Q: What is the target?

A: It is a thiol-disulfide isomerase from Burkholderiaceae, or possibly one domain of that protein.

Q: The target sequence is: MAVYFPERDAAAIAAALRAHPEGRLVACLCAEWCGTCRDYLTVWREQAARHPDDCFVWVDIETHADALGDIDIENFPTVLVQDAAGGAPQFYGTLLPHADTLARLLGRGAAMPAGAEAPPDLLGWLNPDGSGRSQQGESGV

The starting design, a 90-residue minibinder, is: MSKLLLKEADERKKRRRIRYTKLYVKHNFPREEKLRKRFERILEDAENDPSITADEVAAILLKMLEVVKKESSPEDYERFAEFLSRLLSQ

Folding the sequences together gives this model.
Amino acid sequence: MAVYFPERDAAAIAAALRAHPEGRLVACLCAEWCGTCRDYLTVWREQAARHPDDCFVWVDIETHADALGDIDIENFPTVLVQDAAGGAPQFYGTLLPHADTLARLLGRGAAMPAGAEAPPDLLGWLNPDGSGRSQQGESGV
Amino acid sequence: MSKLLLKEADERKKRRRIRYTKLYVKHNFPREEKLRKRFERILEDAENDPSITADEVAAILLKMLEVVKKESSPEDYERFAEFLSRLLSQ
Repeated sequence: MAVYFPERDAAAIAAALRAHPEGRLVACLCAEWCGTCRDYLTVWREQAARHPDDCFVWVDIETHADALGDIDIENFPTVLVQDAAGGAPQFYGTLLPHADTLARLLGRGAAMPAGAEAPPDLLGWLNPDGSGRSQQGESGV
Repeated sequence: MSKLLLKEADERKKRRRIRYTKLYVKHNFPREEKLRKRFERILEDAENDPSITADEVAAILLKMLEVVKKESSPEDYERFAEFLSRLLSQ
């Protein structure tokens, strides 16, 4: 499946982000104990299959509390979309837990709402070395 | 550890305990409206009281667990107990 979980797929996530620098990081912030989140994972997997150049990640906020820092989650699901190459996120906020809502967001229709809180630095956590600097500077091949 | 750093650490733990429990109550008691609203009020009052510590929040949450035991299903009690066990171990 194209959905990654950072607690077991860290290397695969970094590799996927490096392999598709034109793609996006698409992350869902959820919790294991949340019934809405468990139902939403099916929607997440369906969209991941439709977007093979994007890196879909499922982030449990209790499991990854240290990496996420002191974030203020207002509701679930909370979604982050940003370019794999970095920069300002395309979207960070709560979504209705529906397939068509996520599909429209990923169709490049959304911009960050005015006054939105800054997201956690997921890209820095999930791809800490970046592909360009360390790999270009090392001998090999 | 300085008194300021200890106070900041306590406040962070308090916020986490209150915020996660608010989310739990919202998403796991949809048909228990009176119980949900009662718990939401309790959590809001604790959030707005700067004298309440993270440990006192934990005591409040454990009292809420006892209410669930008395007023809701055994399944609801077991799920909430599991949630609190993870939350309060942090």

Where do they meet?

A: The site is mostly loops, around the target's W33 and C34 and its stretch from I61 to F76, which mixes acidic and hydrophobic side chains. The binder faces it with its first and fourth helices. Every structure and binding outcome here is a prediction, with no measured affinity behind it.

Q: What does L4A do to the binder?

A: L4, early in the first helix, has no lasting contact with the target. The substitution is computed to be neutral, although the variant's pose is uncertain. The starting design remains the parent, meaning the best design so far and the basis for the next candidate.

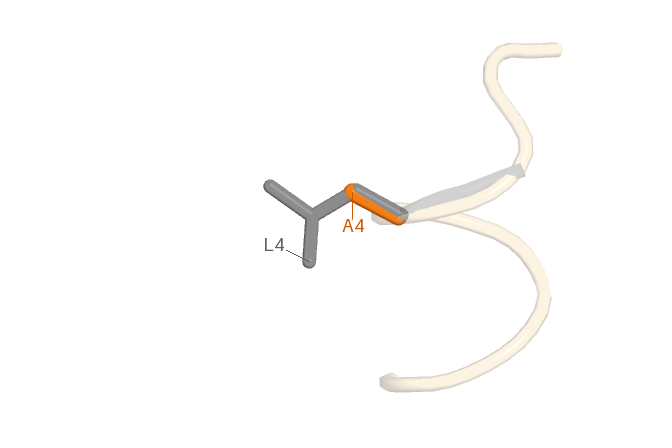
L4A, laid onto the parent's pose, has no target residue close enough to draw; close-ups show the old side chain gray, the new one orange and target residues blue. Each close-up shows one of several predicted models, with close polar atoms joined by dashes; some don't hold up in repeat predictions, and the text doesn't count them.

Q: What about K26L, farther along that helix?

A: K26 only grazes the target's E74 and N75. This candidate is computed to be about level with the parent and is not kept. Leucine brushes N75, while binder L23 loses its packing against target I73. The lysine's charge seems to contribute little here.

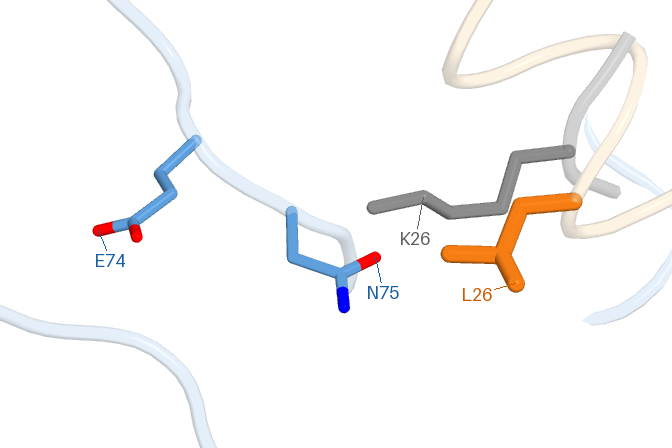
K26L is shown with target E74 and N75.

Q: How do R12K, L23Y and Q90N fare together?

A: In the first helix, R12 skims the target's D70, and L23 nestles against its W33, I73, N75 and F76. Q90, at the binder's tail, lightly touches target E62. The combination is computed to be unfavorable and is dropped. No reliable pose emerges. L23 has the most packing to lose, but this candidate cannot assign the blame.

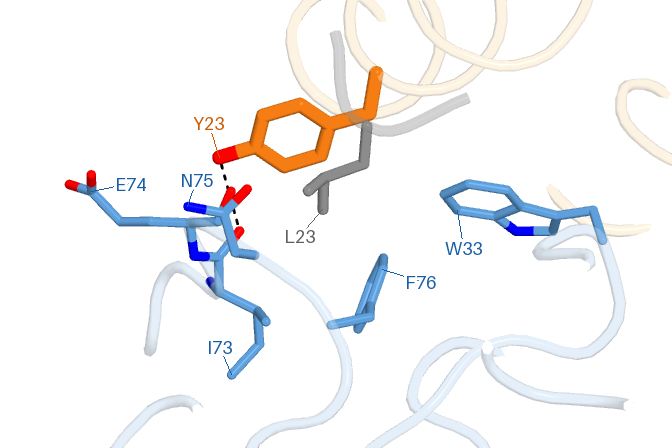
L23Y is shown with target W33, I73, E74, N75 and F76.

Q: And L23D alone?

A: It puts aspartate in place of the leucine lying against that largely hydrophobic target patch. The change is computed to be unfavorable, so leucine stays. The pose is uncertain, but a short, charged side chain would plausibly cover I73 and F76 poorly and pay a price for shedding water.

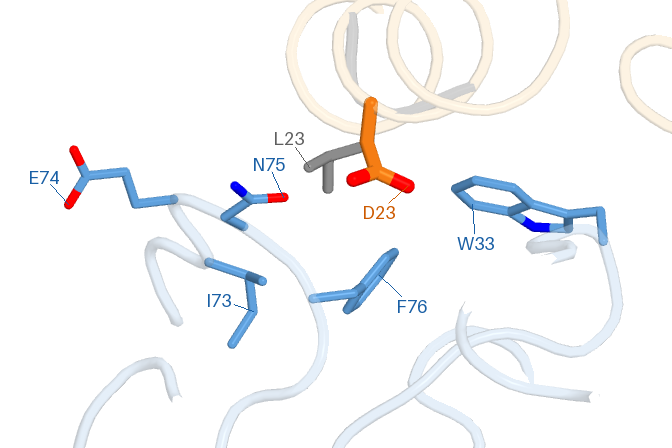
L23D is laid onto the parent's pose beside target W33, I73, E74, N75 and F76.

Q: What happens with K63E?

A: K63, in the binder's third helix, holds no steady contact with the target. Reversing its charge is computed to be neutral, and the parent stands. Glutamate also stays clear of the target, which probably explains the indifference.

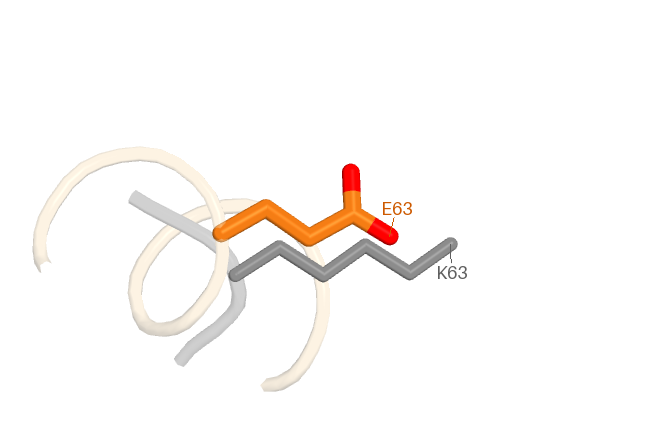
K63E is shown with no target residue close enough to draw.

Q: What about K7R?

A: K7 lies early in the first helix, off the interface. Computed to be no better or worse, the substitution is left behind. Arginine preserves the charge and finds no target partner either.

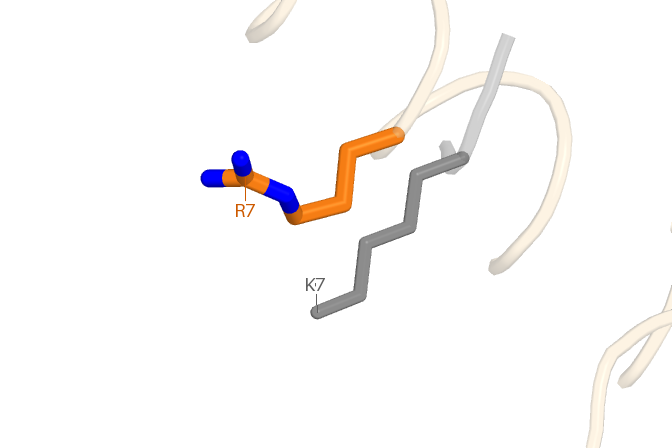
K7R is shown with no target residue within drawing range.

Q: And R79K?

A: R79 is in the fourth helix and has no regular target contact. This swap is computed to be favorable, and the candidate becomes the parent. K79 does not engage the target either, but contacts shift elsewhere. Binder R16 now rests against target A65, hydrogen-bonds to its backbone and forms a salt bridge with D66. Binder L23 loses target W33, and binder H27 loses a hydrogen bond to target T36. The R16 contacts may account for the gain, though how position 79 brings them about is unclear.

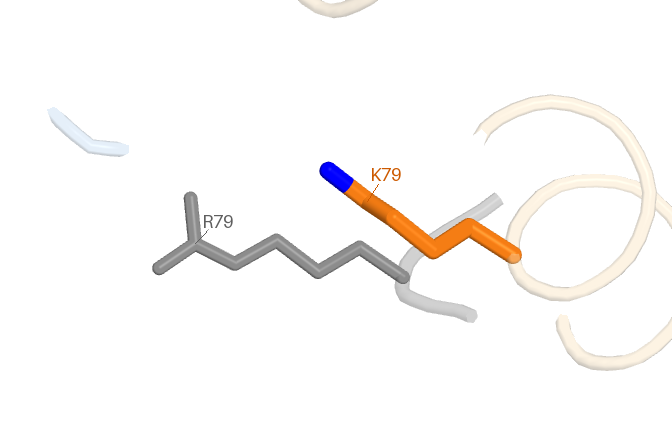
R79K is shown with no target residue near enough to draw.

Q: What does Y20N do?

A: In this parent, Y20 of the first helix lies against the target's I61, E62 and A65 and hydrogen-bonds to the I61 backbone. The candidate is computed to be roughly equivalent, and tyrosine is retained. Asparagine only brushes target W33, I61 and E62. Binder R16 loses its hydrogen bond and salt bridge, and binder R19 its packing against target D72, while L23 regains W33. That recovered contact may offset some losses.

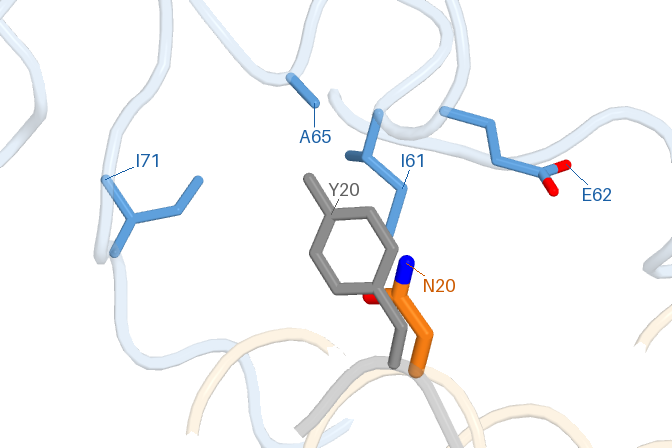
Y20N is shown with target I61, E62, A65 and I71.

Q: How about R15Q, Y20I and H27F at once?

A: All are in the first helix. R15 forms a salt bridge with target D70, Y20 covers the patch around target I61, and H27 sits against target C34 and F76 while hydrogen-bonding to N75. The set is computed to be neutral and is not adopted. Q15 has no steady partner, I20 grazes W33 and I61, and F27 keeps the ring packing without the hydrogen bond. Binder R16 loses its hydrogen bond to target A65, while L23 picks up target W33 and E74. Hydrophobic contact may compensate for the lost polar bonds, but the individual effects are unresolved.

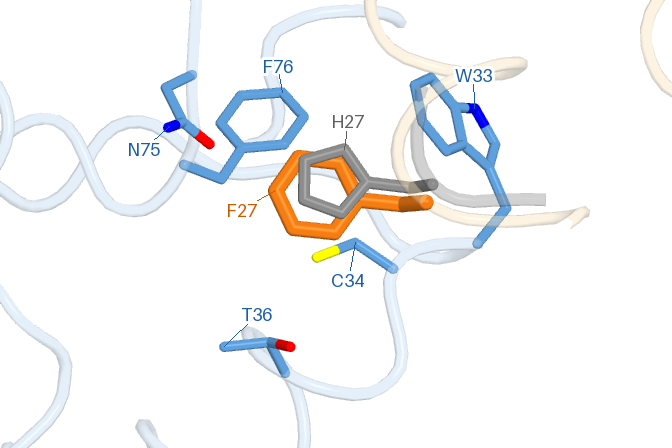
H27F is shown with target W33, C34, T36, N75 and F76.

Q: What follows from R86H?

A: R86 reaches from the fourth helix to form a salt bridge with the target's E62. Histidine here is computed to be strongly unfavorable, so arginine stays. The variant has no dependable pose. Being shorter and mostly uncharged, histidine probably cannot maintain the pairing.

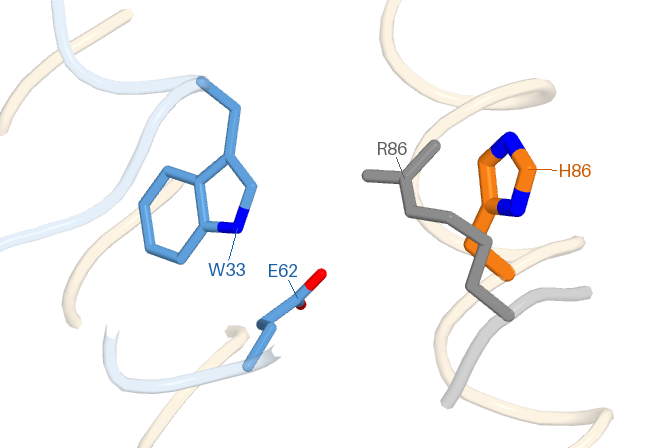
R86H is shown with target W33 and E62.

Q: And Y20D?

A: This replaces the tyrosine beside target I61, E62 and A65 with an acid. The effect is computed to be neutral, leaving the parent unchanged. Aspartate makes only glancing contact with target W33 and I61. Binder R16 loses its salt bridge to D66 and R19 loses its hold on D72, while L23 again recovers W33. Position 20 appears tolerant, though the contacts do not explain why these losses cost so little.

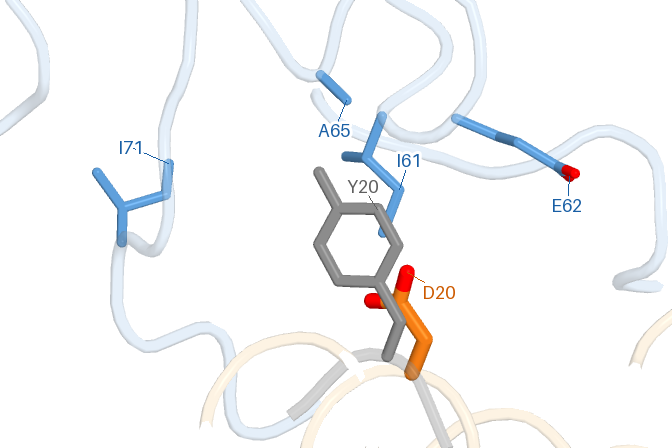
Y20D is shown with target I61, E62, A65 and I71.

Q: What about R15Y?

A: It removes the arginine paired with target D70. The result is computed to be sharply unfavorable and is discarded, and no trustworthy pose is found. Losing the charge may matter, but the candidate containing R15Q loses it too and holds level. Tyrosine's bulky ring may be an added problem, or that candidate's other substitutions may compensate.

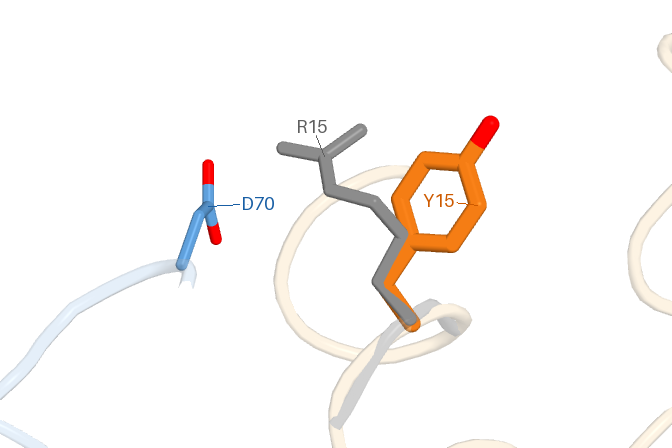
R15Y is laid onto the parent's pose beside target D70.

Q: How does K22R fare?

A: K22, in the first helix, has no persistent target contact. Arginine there is computed to be favorable, giving a new parent that carries R79K and K22R. R22 lies near target D72 but forms no steady contact, so the contacts leave this gain unexplained.

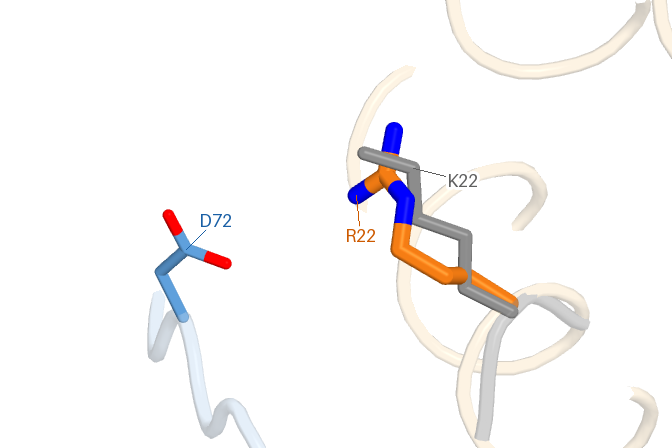
K22R is shown with target D72.

Q: What does L4A do in this parent?

A: L4 is still away from the target. The substitution is again computed to be neutral and is not carried forward. Alanine makes no lasting contact, suggesting that side-chain size here matters little to the interface.

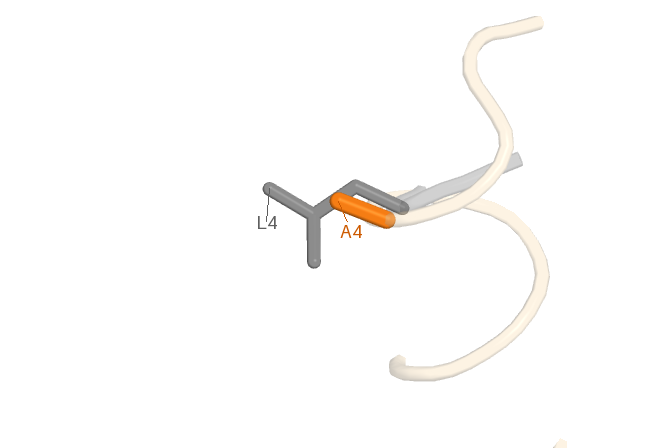
L4A is shown with the old binder laid onto the new pose and no target residue close enough to draw.

Q: And R12K, R15H and L23Y together?

A: R12 now has no steady partner, R15 lies against target D70 in a salt bridge, and L23 contacts target I73, N75 and F76. This combination is computed to be very unfavorable and is set aside. Its pose is unreliable. Both the D70 pairing and the leucine's packing could be disrupted, and their effects cannot be separated here.

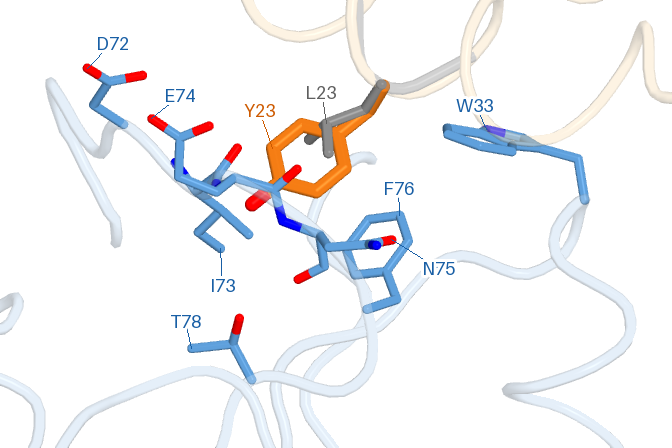
L23Y is laid onto the parent's pose near target W33, D72, I73, E74, N75, F76 and T78.

Q: What about L23Y by itself?

A: Only the leucine against target I73, N75 and F76 changes. That is computed to be strongly unfavorable, and the parent keeps L23. With no credible pose, the reason is an inference: tyrosine may be too large and its hydroxyl too polar for this spot. Together with L23D, this suggests a need for a medium-sized hydrophobic residue. L23Y could also be enough to explain the decline of both combinations containing it.

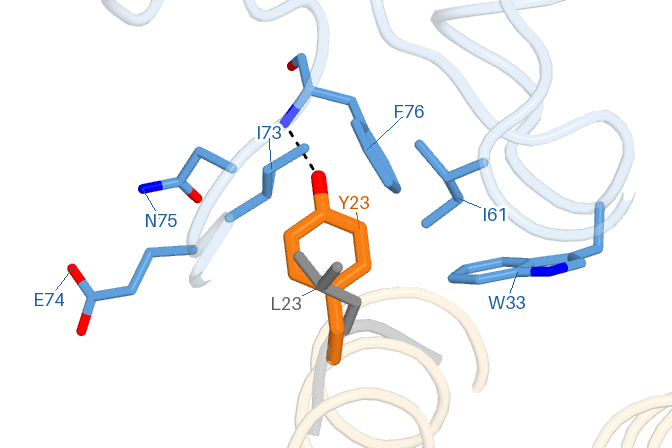
L23Y is shown with target W33, I61, I73, E74, N75 and F76.

Q: How do K26L, N28M and V67I do as a set?

A: In this parent, K26 hydrogen-bonds to the backbone of target E74, N28 just brushes target W33, and V67, in the third helix, is off the interface. The set is computed to be highly favorable, and all three enter the new parent. L26 settles against target N75, M28 lies against W33, and I67 makes no steady target contact. Methionine's flexible, nonpolar chain suits a tryptophan ring, so added packing is a plausible cause. No substitution can take sole credit, and K26L alone is neutral in the starting design.

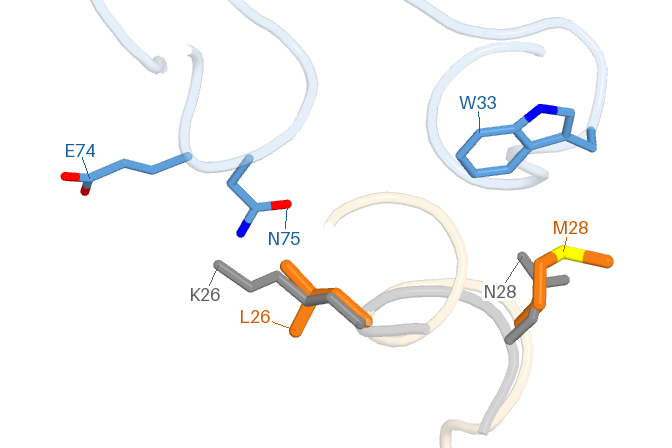
K26L and N28M are shown with target W33, E74 and N75.

Q: What about R16F, F83Y and Q90G?

A: R16 holds the target's A65 and D66, F83 in the fourth helix rests against its W33 and E62, and Q90 has no steady partner. Together the changes are computed to be heavily unfavorable, so the parent stands. No convincing pose results. Phenylalanine cannot supply R16's polar bonds, and a hydroxyl at 83 may crowd the interface, but neither is tested alone.

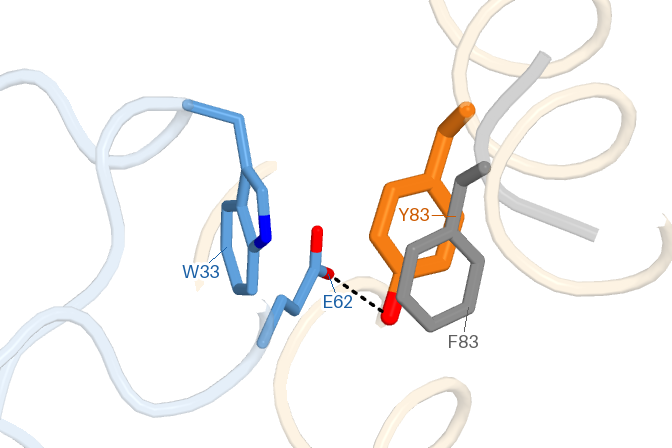
F83Y is shown with target W33 and E62.

Q: Which design comes out best overall?

A: It is the one carrying K22R, K26L, N28M, V67I and R79K. It is computed to be far more favorable than the start, with a confidently predicted interface.

Its sequence is: MSKLLLKEADERKKRRRIRYTRLYVLHMFPREEKLRKRFERILEDAENDPSITADEVAAILLKMLEIVKKESSPEDYEKFAEFLSRLLSQ

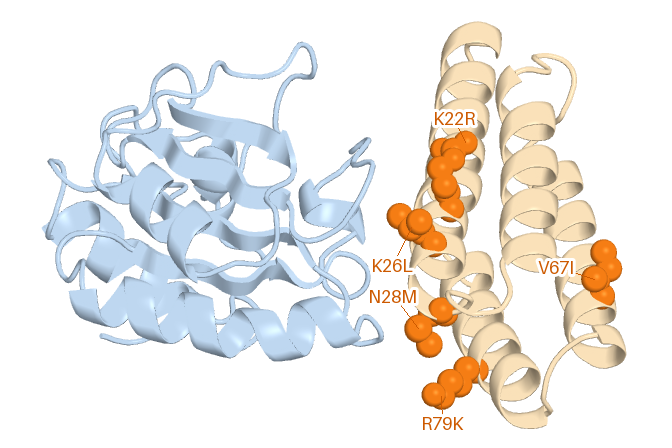
The whole final complex shows the target in pale blue, the binder in pale orange and side chains that differ from the start as orange spheres.

Q: What does this target want from a binder?

A: The predictions favor long, positively charged side chains facing its acids: binder R15 with D70, R16 with D66, R19 with D70 and D72, and R86 with E62. R16 and R19 also hydrogen-bond to the target backbone, at A65 and I71 respectively.

They also favor hydrophobic cover. Binder L23 fits against target I73, N75 and F76, while binder Y24, M28 and F83 gather around target W33. Binder L26 and H27 meet target N75, with H27 also against C34 and F76. Binder Y20 covers the area around target I61 but tolerates smaller residues. R22 and K79 are preferred for reasons their own contacts do not reveal.

The predictions argue against aspartate or tyrosine at binder position 23, tyrosine at 15 and histidine at 86, and against combining R16F, F83Y and Q90G.